# A minibinder against a Streptomycetaceae methyltransferase

The binder covered a largely hydrophobic stretch of β-sheet on a Streptomycetaceae methyltransferase, along with neighboring helices and loops bearing several arginines. It had 64 residues, arranged as two helices joined by a loop.

Target sequence: MVDFSGTRRVVDVGGGNGALLTRVLRAHGHLEGVLLERPEALEAARKELATVGLDRRCSFVVGDFTVAVPEGGDVYLLSRVLHDWDDERCLTILRRCAQAMRAGTELLVVERLLPQGEGVPSPAVAWDVHMLCNVGGRERTEDHYARLLAEAGFEVAACHGLPLGGSLIHAVRGAGL

Starting binder: SFEEEMLAAMEEEAEKIKKEIEEEVESGKVKKSVGNLVKYLVSEMIYEEFIEAIEALEEEIAKQ

Here is the predicted structure of the unmutated complex.
């Protein structure tokens, strides 16, 4: 482990049945996980991680991420959570994350974004397929997420857009909170 | 096949994104450990998007 002195614990806030976290832990043997979810989801996640021998590398925390987020993480993940909530609730969730995070701690937001500024889907995916996958979505733009993150005390370091509109927003918890 | 060509194109996009992340790490903008995690997440997201695209196509064909 060359440069993991500051990154050992991934906190998956609202990570559902733990499918993504399972794959992350399987691929990165040095990492430990913390999964914050409601009781029913954690029961499924516990079973999933135990099936592949990863349950000992994960803490399962019952909680409400609008109330509190576990402290002590080195990087925090919000994957496909914020799109379920209006702006007020998104701000609440983000502020709870910021309260749990030391300055300089990183937050990774994984969401599908509305097109912004470009208006054209990636050439990697045929337009027909793009339309089939994106019908009926009411996602936010990158600028919209950036405003919510900034209001909650984060700075956006990068945003990486994928062919079907998926995006990874890399944010850093600011010093003045 | 169409599926294979689409996946290859999506993976090419993923590689470009990973190179951007490597540059961010080299410049000190991103910690190396977080950069490795982010590159991994990009790979997972690409595969998830590919599966979503295949499922959407199969569902559309079934309606016909």
């Amino acid at each position: 482990m060359v440069d993991f002195s500051g990154t050992r614990r991934v906190v998956d806030v609202g990570g559902g049945n733990g499918a993504l976290l399972t794959r992350v832990l399987r691929a990165h043997g040095h990492l430990e996980g913390v999964l914050l979810e409601r009781p029913e989801a954690l029961e499924a996640a516990r079973k999933e991680l135990a099936t592949v021998g990863l349950d000992r590398r994960c803490s399962f925390v019952v909680g409400d991420f609008t109330v509190a987020v576990p402290e002590g993480g080195d990087v925090y993940l919000l994957s496909r959570v914020l799109h379920d909530w209006d702006d007020e609730r998104c701000l609440t969730i983000l502020r709870r994350c910021a309260q749990a995070m030391r300055a300089g701690t990183e937050l990774l937001v994984v969401e599908r974004l509305l097109p912004q500024g470009e208006g054209v889907p990636s050439p990697a995916v045929a337009w027909d397929v793009h339309m089939l996958c994106n019908v009926g979505g009411r996602e936010r733009t990158e600028d919209h997420y950036a405003r919510l993150l900034a209001e909650a005390g984060f700075e956006v370091a990068a945003c990486h857009g994928l062919p079907l509109g998926g995006s990874l927003i890399h944010a850093v918890r600011g010093a003045g909170l | 096949s169409f599926e294979e060509e689409m996946l290859a194109a999506m993976e090419e996009e993923a590689e470009k994104i990973k190179k951007e992340i490597e540059e961010e790490v080299e410049s000190g903008k991103v910690k190396k450990s977080v950069g490795n995690l982010v590159k991994y997440l990009v790979s997972e997201m690409i595969y998830e998007e590919f599966i979503e695209a295949i499922e959407a196509l199969e569902e559309e064909i079934a309606k016909q």

All structures and binding changes here were computed, and none was observed in an experiment. Each design was made from, and compared with, the baseline, meaning the best design up to that point.

## The target's 160s loop and arginines

The first design combined S33N and E49Y in binder helix 2. S33 had hydrogen-bonded to target T7, while E49 lay against target L162 and L164 and bonded to the backbone of L164 and G166. I read the pair as a large predicted loss for binding. The variant could not be placed reliably, leaving each swap's share unknown.

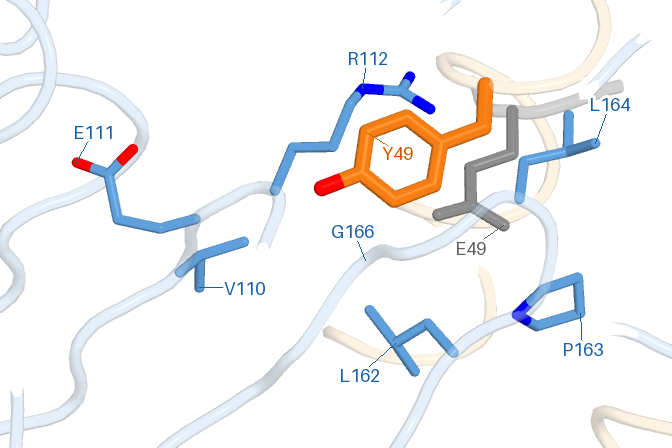
E49Y near target L162, L164 and G166, with the old side chain gray, the new one orange and target residues blue. The close-ups each come from a single predicted structure, whose polar contacts are dashed; a bond that most other predictions lack is treated as absent in the text.

Next came M10V in helix 1 and K29L in the binder's loop. M10 had touched target V125 and P163, and K29 had bonded to the backbone of target A157. Versus the baseline, this was probably a much weaker binder. V10 traded V125 for L164, and L29 touched A157 without the hydrogen bond. Either change could have mattered.

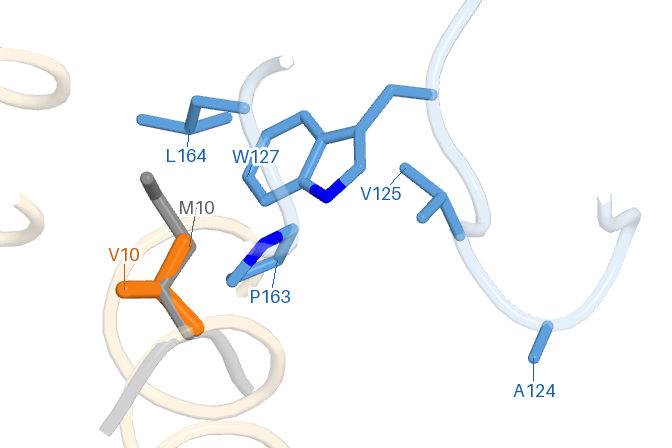
M10V among target A124, V125, P163 and L164.

E48A replaced a helix 2 glutamate that formed salt bridges with target R23 and R80. The prediction flagged a large affinity loss. A48 made no lasting contact, suggesting that these arginines needed an acidic partner.

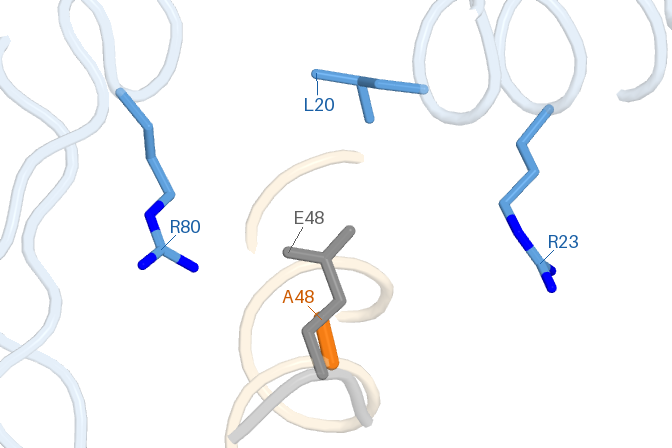
E48A near target L20, R23 and R80.

## The sheet and its borders

K31H altered a loop residue that grazed target G104 and E106, while M45I altered a helix 2 residue nestled among target V110, L162, S167 and L168. With these swaps, predicted affinity fell sharply. H31 had no stable partner, I45 touched only target L20 and V110, and the binder shifted. Branched isoleucine may have lacked methionine's reach, though it was not tested alone.

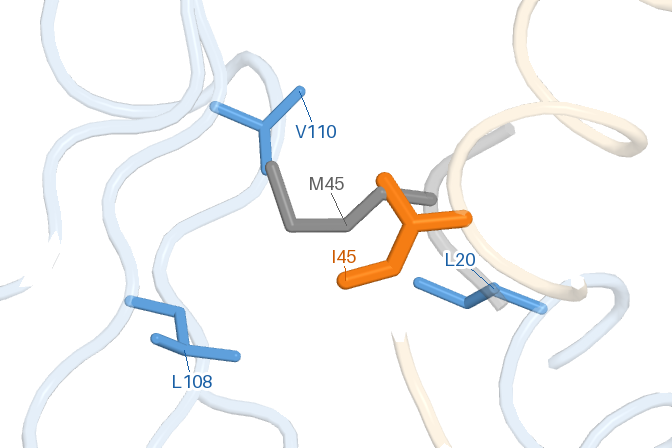
M45I near target L20, L108 and V110, with the old binder laid onto the new pose.

E20F changed a helix 1 residue that only brushed target H160. The binder was now expected to bind far less readily. No dependable arrangement emerged, and the faint original contact did not explain why.

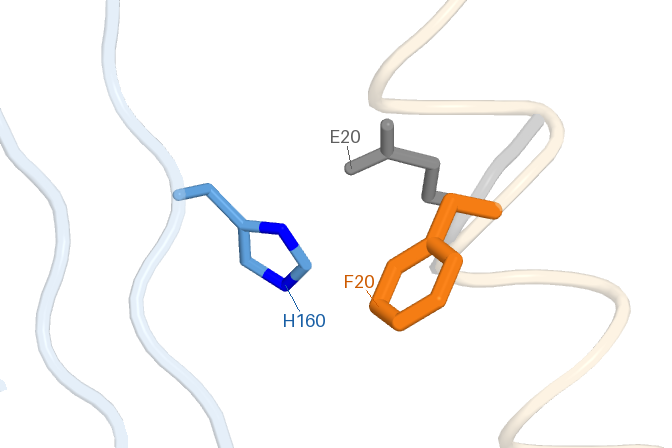
E20F beside target H160.

E52R reversed the charge of a helix 2 residue salt-bridged to target R112. Its predicted binding outlook was strongly negative. The binder's position became uncertain, plausibly because repulsion had replaced attraction.

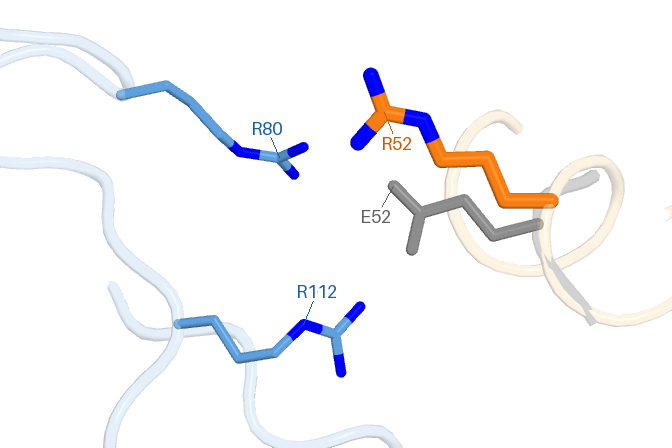
E52R near target R80 and R112, with the variant laid onto the earlier design's pose.

E49Q revisited the glutamate that bonded to the backbone of target L164 and G166. As I see it, this was a large computed loss. Q49 still touched L164 but lost those bonds and the L162 contact. A carboxylate probably suited this loop better than a neutral group, consistent with the earlier tyrosine design.

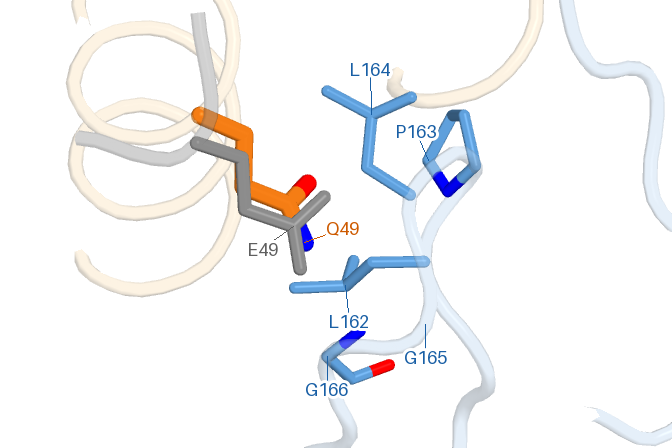
E49Q beside the target loop from L162 to G166.

N36M swapped a helix 2 residue that skimmed target H28. Against the baseline, the variant was predicted to be much weaker. It could not be positioned with confidence, a result the contacts left unexplained.

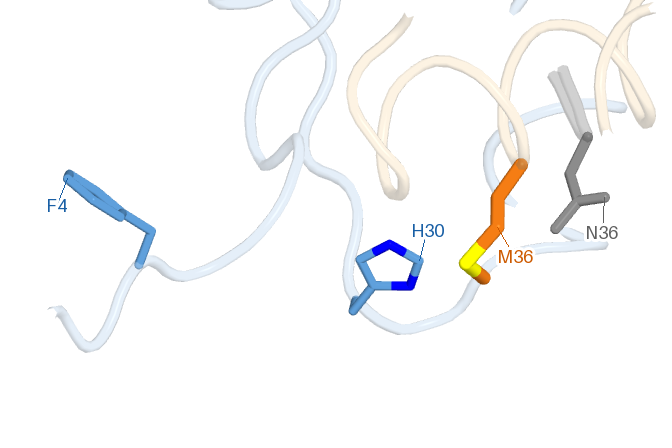
N36M near target F4 and H30.

K29F returned to the loop lysine bonded to the backbone of target A157. A large possible affinity loss was flagged, and no trustworthy complex resulted. Like leucine before it, phenylalanine had no side-chain hydrogen-bond donor, so this edge may have preferred a polar residue.

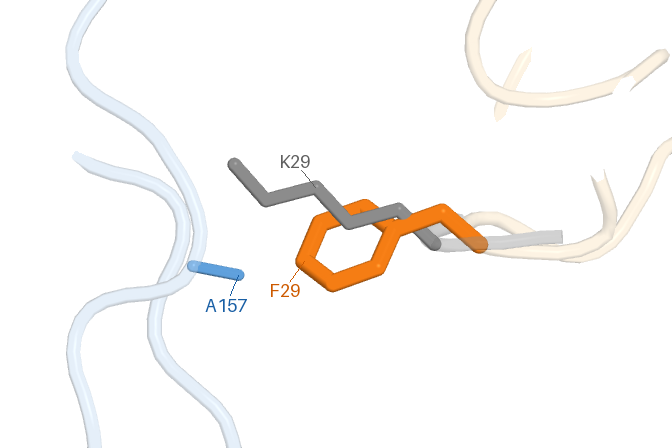
K29F beside target A157.

## The helical rim and the sheet's face

Y40F removed the hydroxyl from a helix 2 ring that rested against target R23, V24, A27 and H28 and bonded to the R23 backbone. Through this swap, predicted affinity rose. F40 kept the same neighbors without the hydrogen bond, suggesting that the ring's fit mattered more than its polar tip. This design became the baseline.

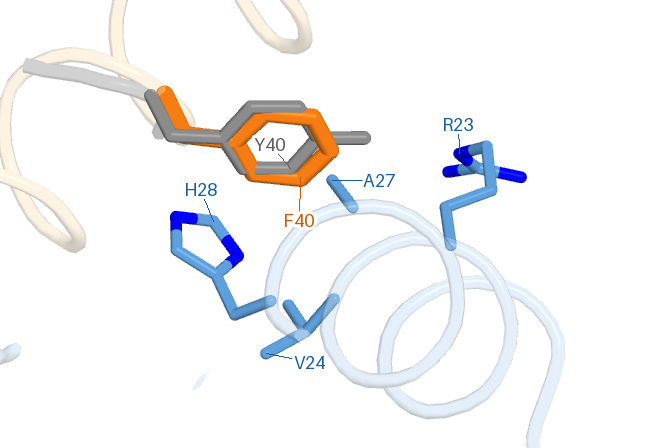
Y40F against target R23, V24, A27 and H28.

V30I in the loop was paired with V38S in helix 2. V30 had touched target H170, and V38 target L108 and L168. The binder was now expected to bind more readily. The larger I30 reached target E106 as well as H170, while S38 exchanged its hydrophobic contacts for a hydrogen bond to H170. Binder E20 also settled against target H160. A closer fit to the sheet may have helped, but neither swap was isolated. Both joined F40 in the new baseline.

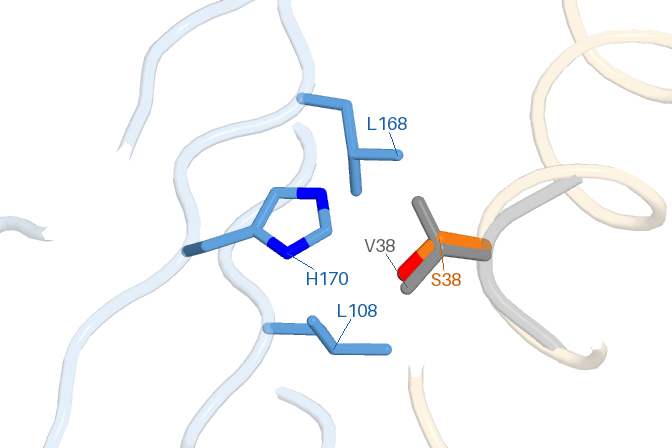
V38S near target L108, L168 and H170.

## The outer contacts

E24D in helix 1 came with L57Y in helix 2. E24 had hydrogen-bonded to target H160, and L57 had leaned on target V129 and L132. The binding outlook was likely negative. D24 only grazed target A158 and H160, presumably too short to keep the bond, and Y57 had no persistent contact.

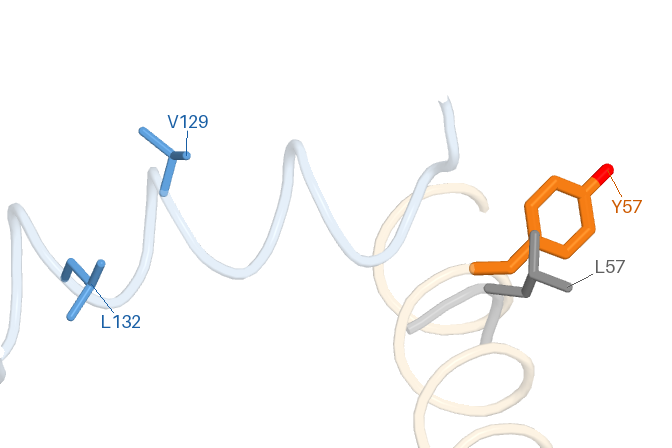
L57Y near target V129 and L132.

E24D was then paired with L57R, changing the same contacts with target H160, V129 and L132. I count this as a predicted loss too. D24 again lost its bond, and R57 left the hydrophobic patch. Because both designs shared E24D, the cost of replacing leucine remained unclear.

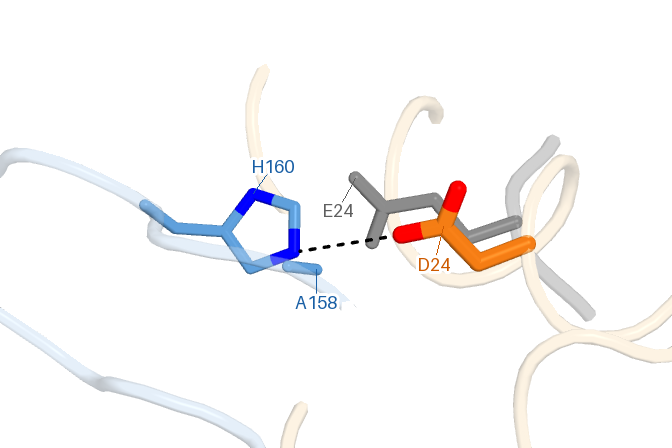
E24D near target A158 and H160.

## Around the binder's loop and the target's H160

V34N changed a helix 2 valine seated against target V75, E106 and L108. Relative to the baseline, it was probably a far weaker binder. N34 gained hydrogen bonds to target T7 and E106 but lost L108. Those bonds apparently could not repay putting an amide in a hydrophobic site.

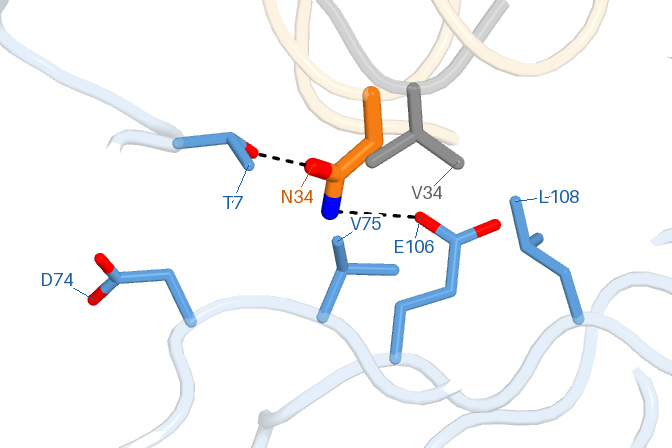
V34N among target T7, V75, E106 and L108.

I30P replaced the loop residue touching target E106 and H170. The calculation flagged a steep drop in affinity and found no reliable placement. Unlike valine or isoleucine, proline may have forced the loop into an unsuitable shape.

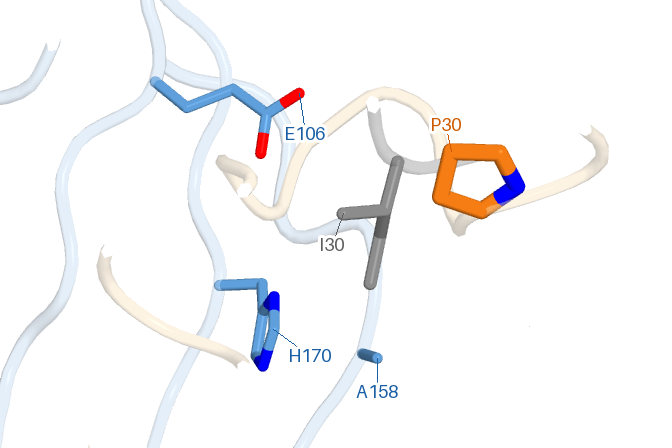
I30P near target E106, A158 and H170, with the variant laid onto the earlier design's pose.

E20N was combined with V34N. E20 by now hydrogen-bonded to target H160, and V34 sat against target V75, E106 and L108. With this pair, modelled affinity fell heavily, and the complex was unresolved. V34N alone had already been costly, so little could be inferred about E20N.

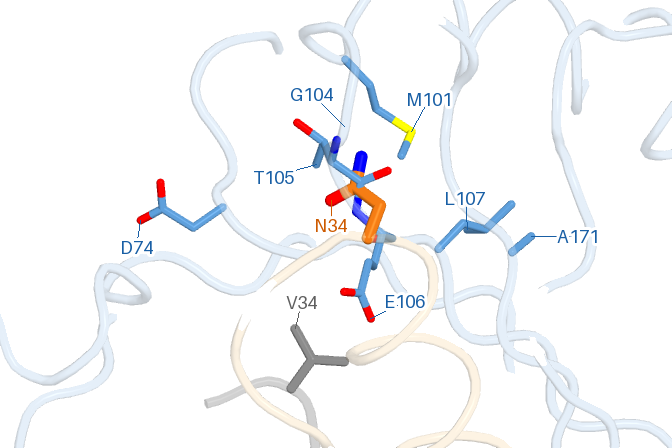
V34N near target D74, T105 and E106, with the variant laid onto the earlier design's pose.

E20Q neutralized that same partner of target H160 while keeping its length. The binder was predicted to bind about as before. Q20 retained the contact and hydrogen bond, suggesting that reach and polarity mattered more than charge. Binder S38 lost its bond to target H170 without evident cost. The baseline stayed unchanged.

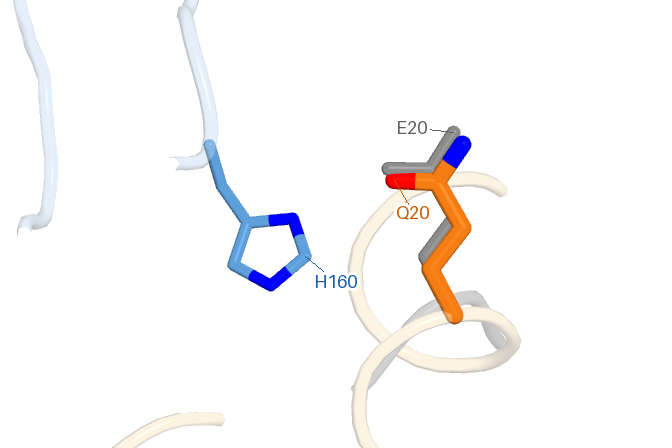
E20Q beside target H160.

## What the target wanted

The best design carried V30I, V38S and Y40F. Its interface was modelled with confidence, and it was predicted to bind far better than the starting binder.

Final binder: SFEEEMLAAMEEEAEKIKKEIEEEVESGKIKKSVGNLSKFLVSEMIYEEFIEAIEALEEEIAKQ

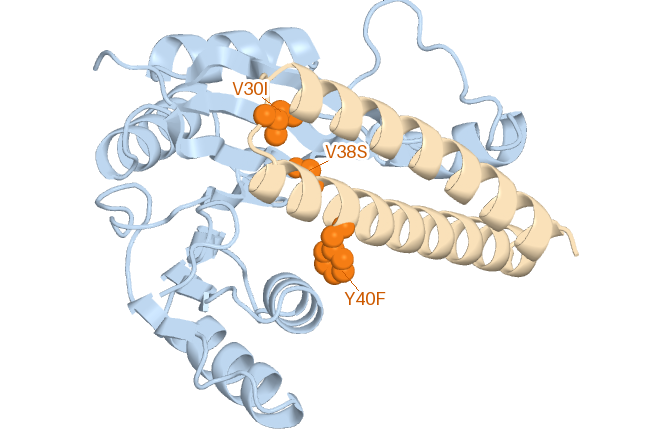
The final complex, with the target pale blue, the binder pale orange and side chains that differ from the start as orange spheres.

The predictions favored a hydrophobic center on helix 2, with V34 against target V75 and L108, and F40 against the helix bearing target V24. Binder L37, M45 and I46 filled out this center, though none was varied alone. Beside it, they favored glutamates: E48 for target R23 and R80, E52 for target R112, and E49 for the backbone of target L164 and G166.

Near target H170, binder I30 and S38 were favored as a pair. Target H160 suited a long polar side chain, E or Q, at binder position 20. More tentatively, the predictions supported keeping binder E24, K29 and L57.

They argued against removing the helix 2 charges at 48, 49 and 52, a polar residue at 34, proline at 30, phenylalanine at 20 or 29, and methionine at 36. Hydrogen bonds alone were a poor guide, since F40 improved the prediction while losing one and N34 worsened it while adding them.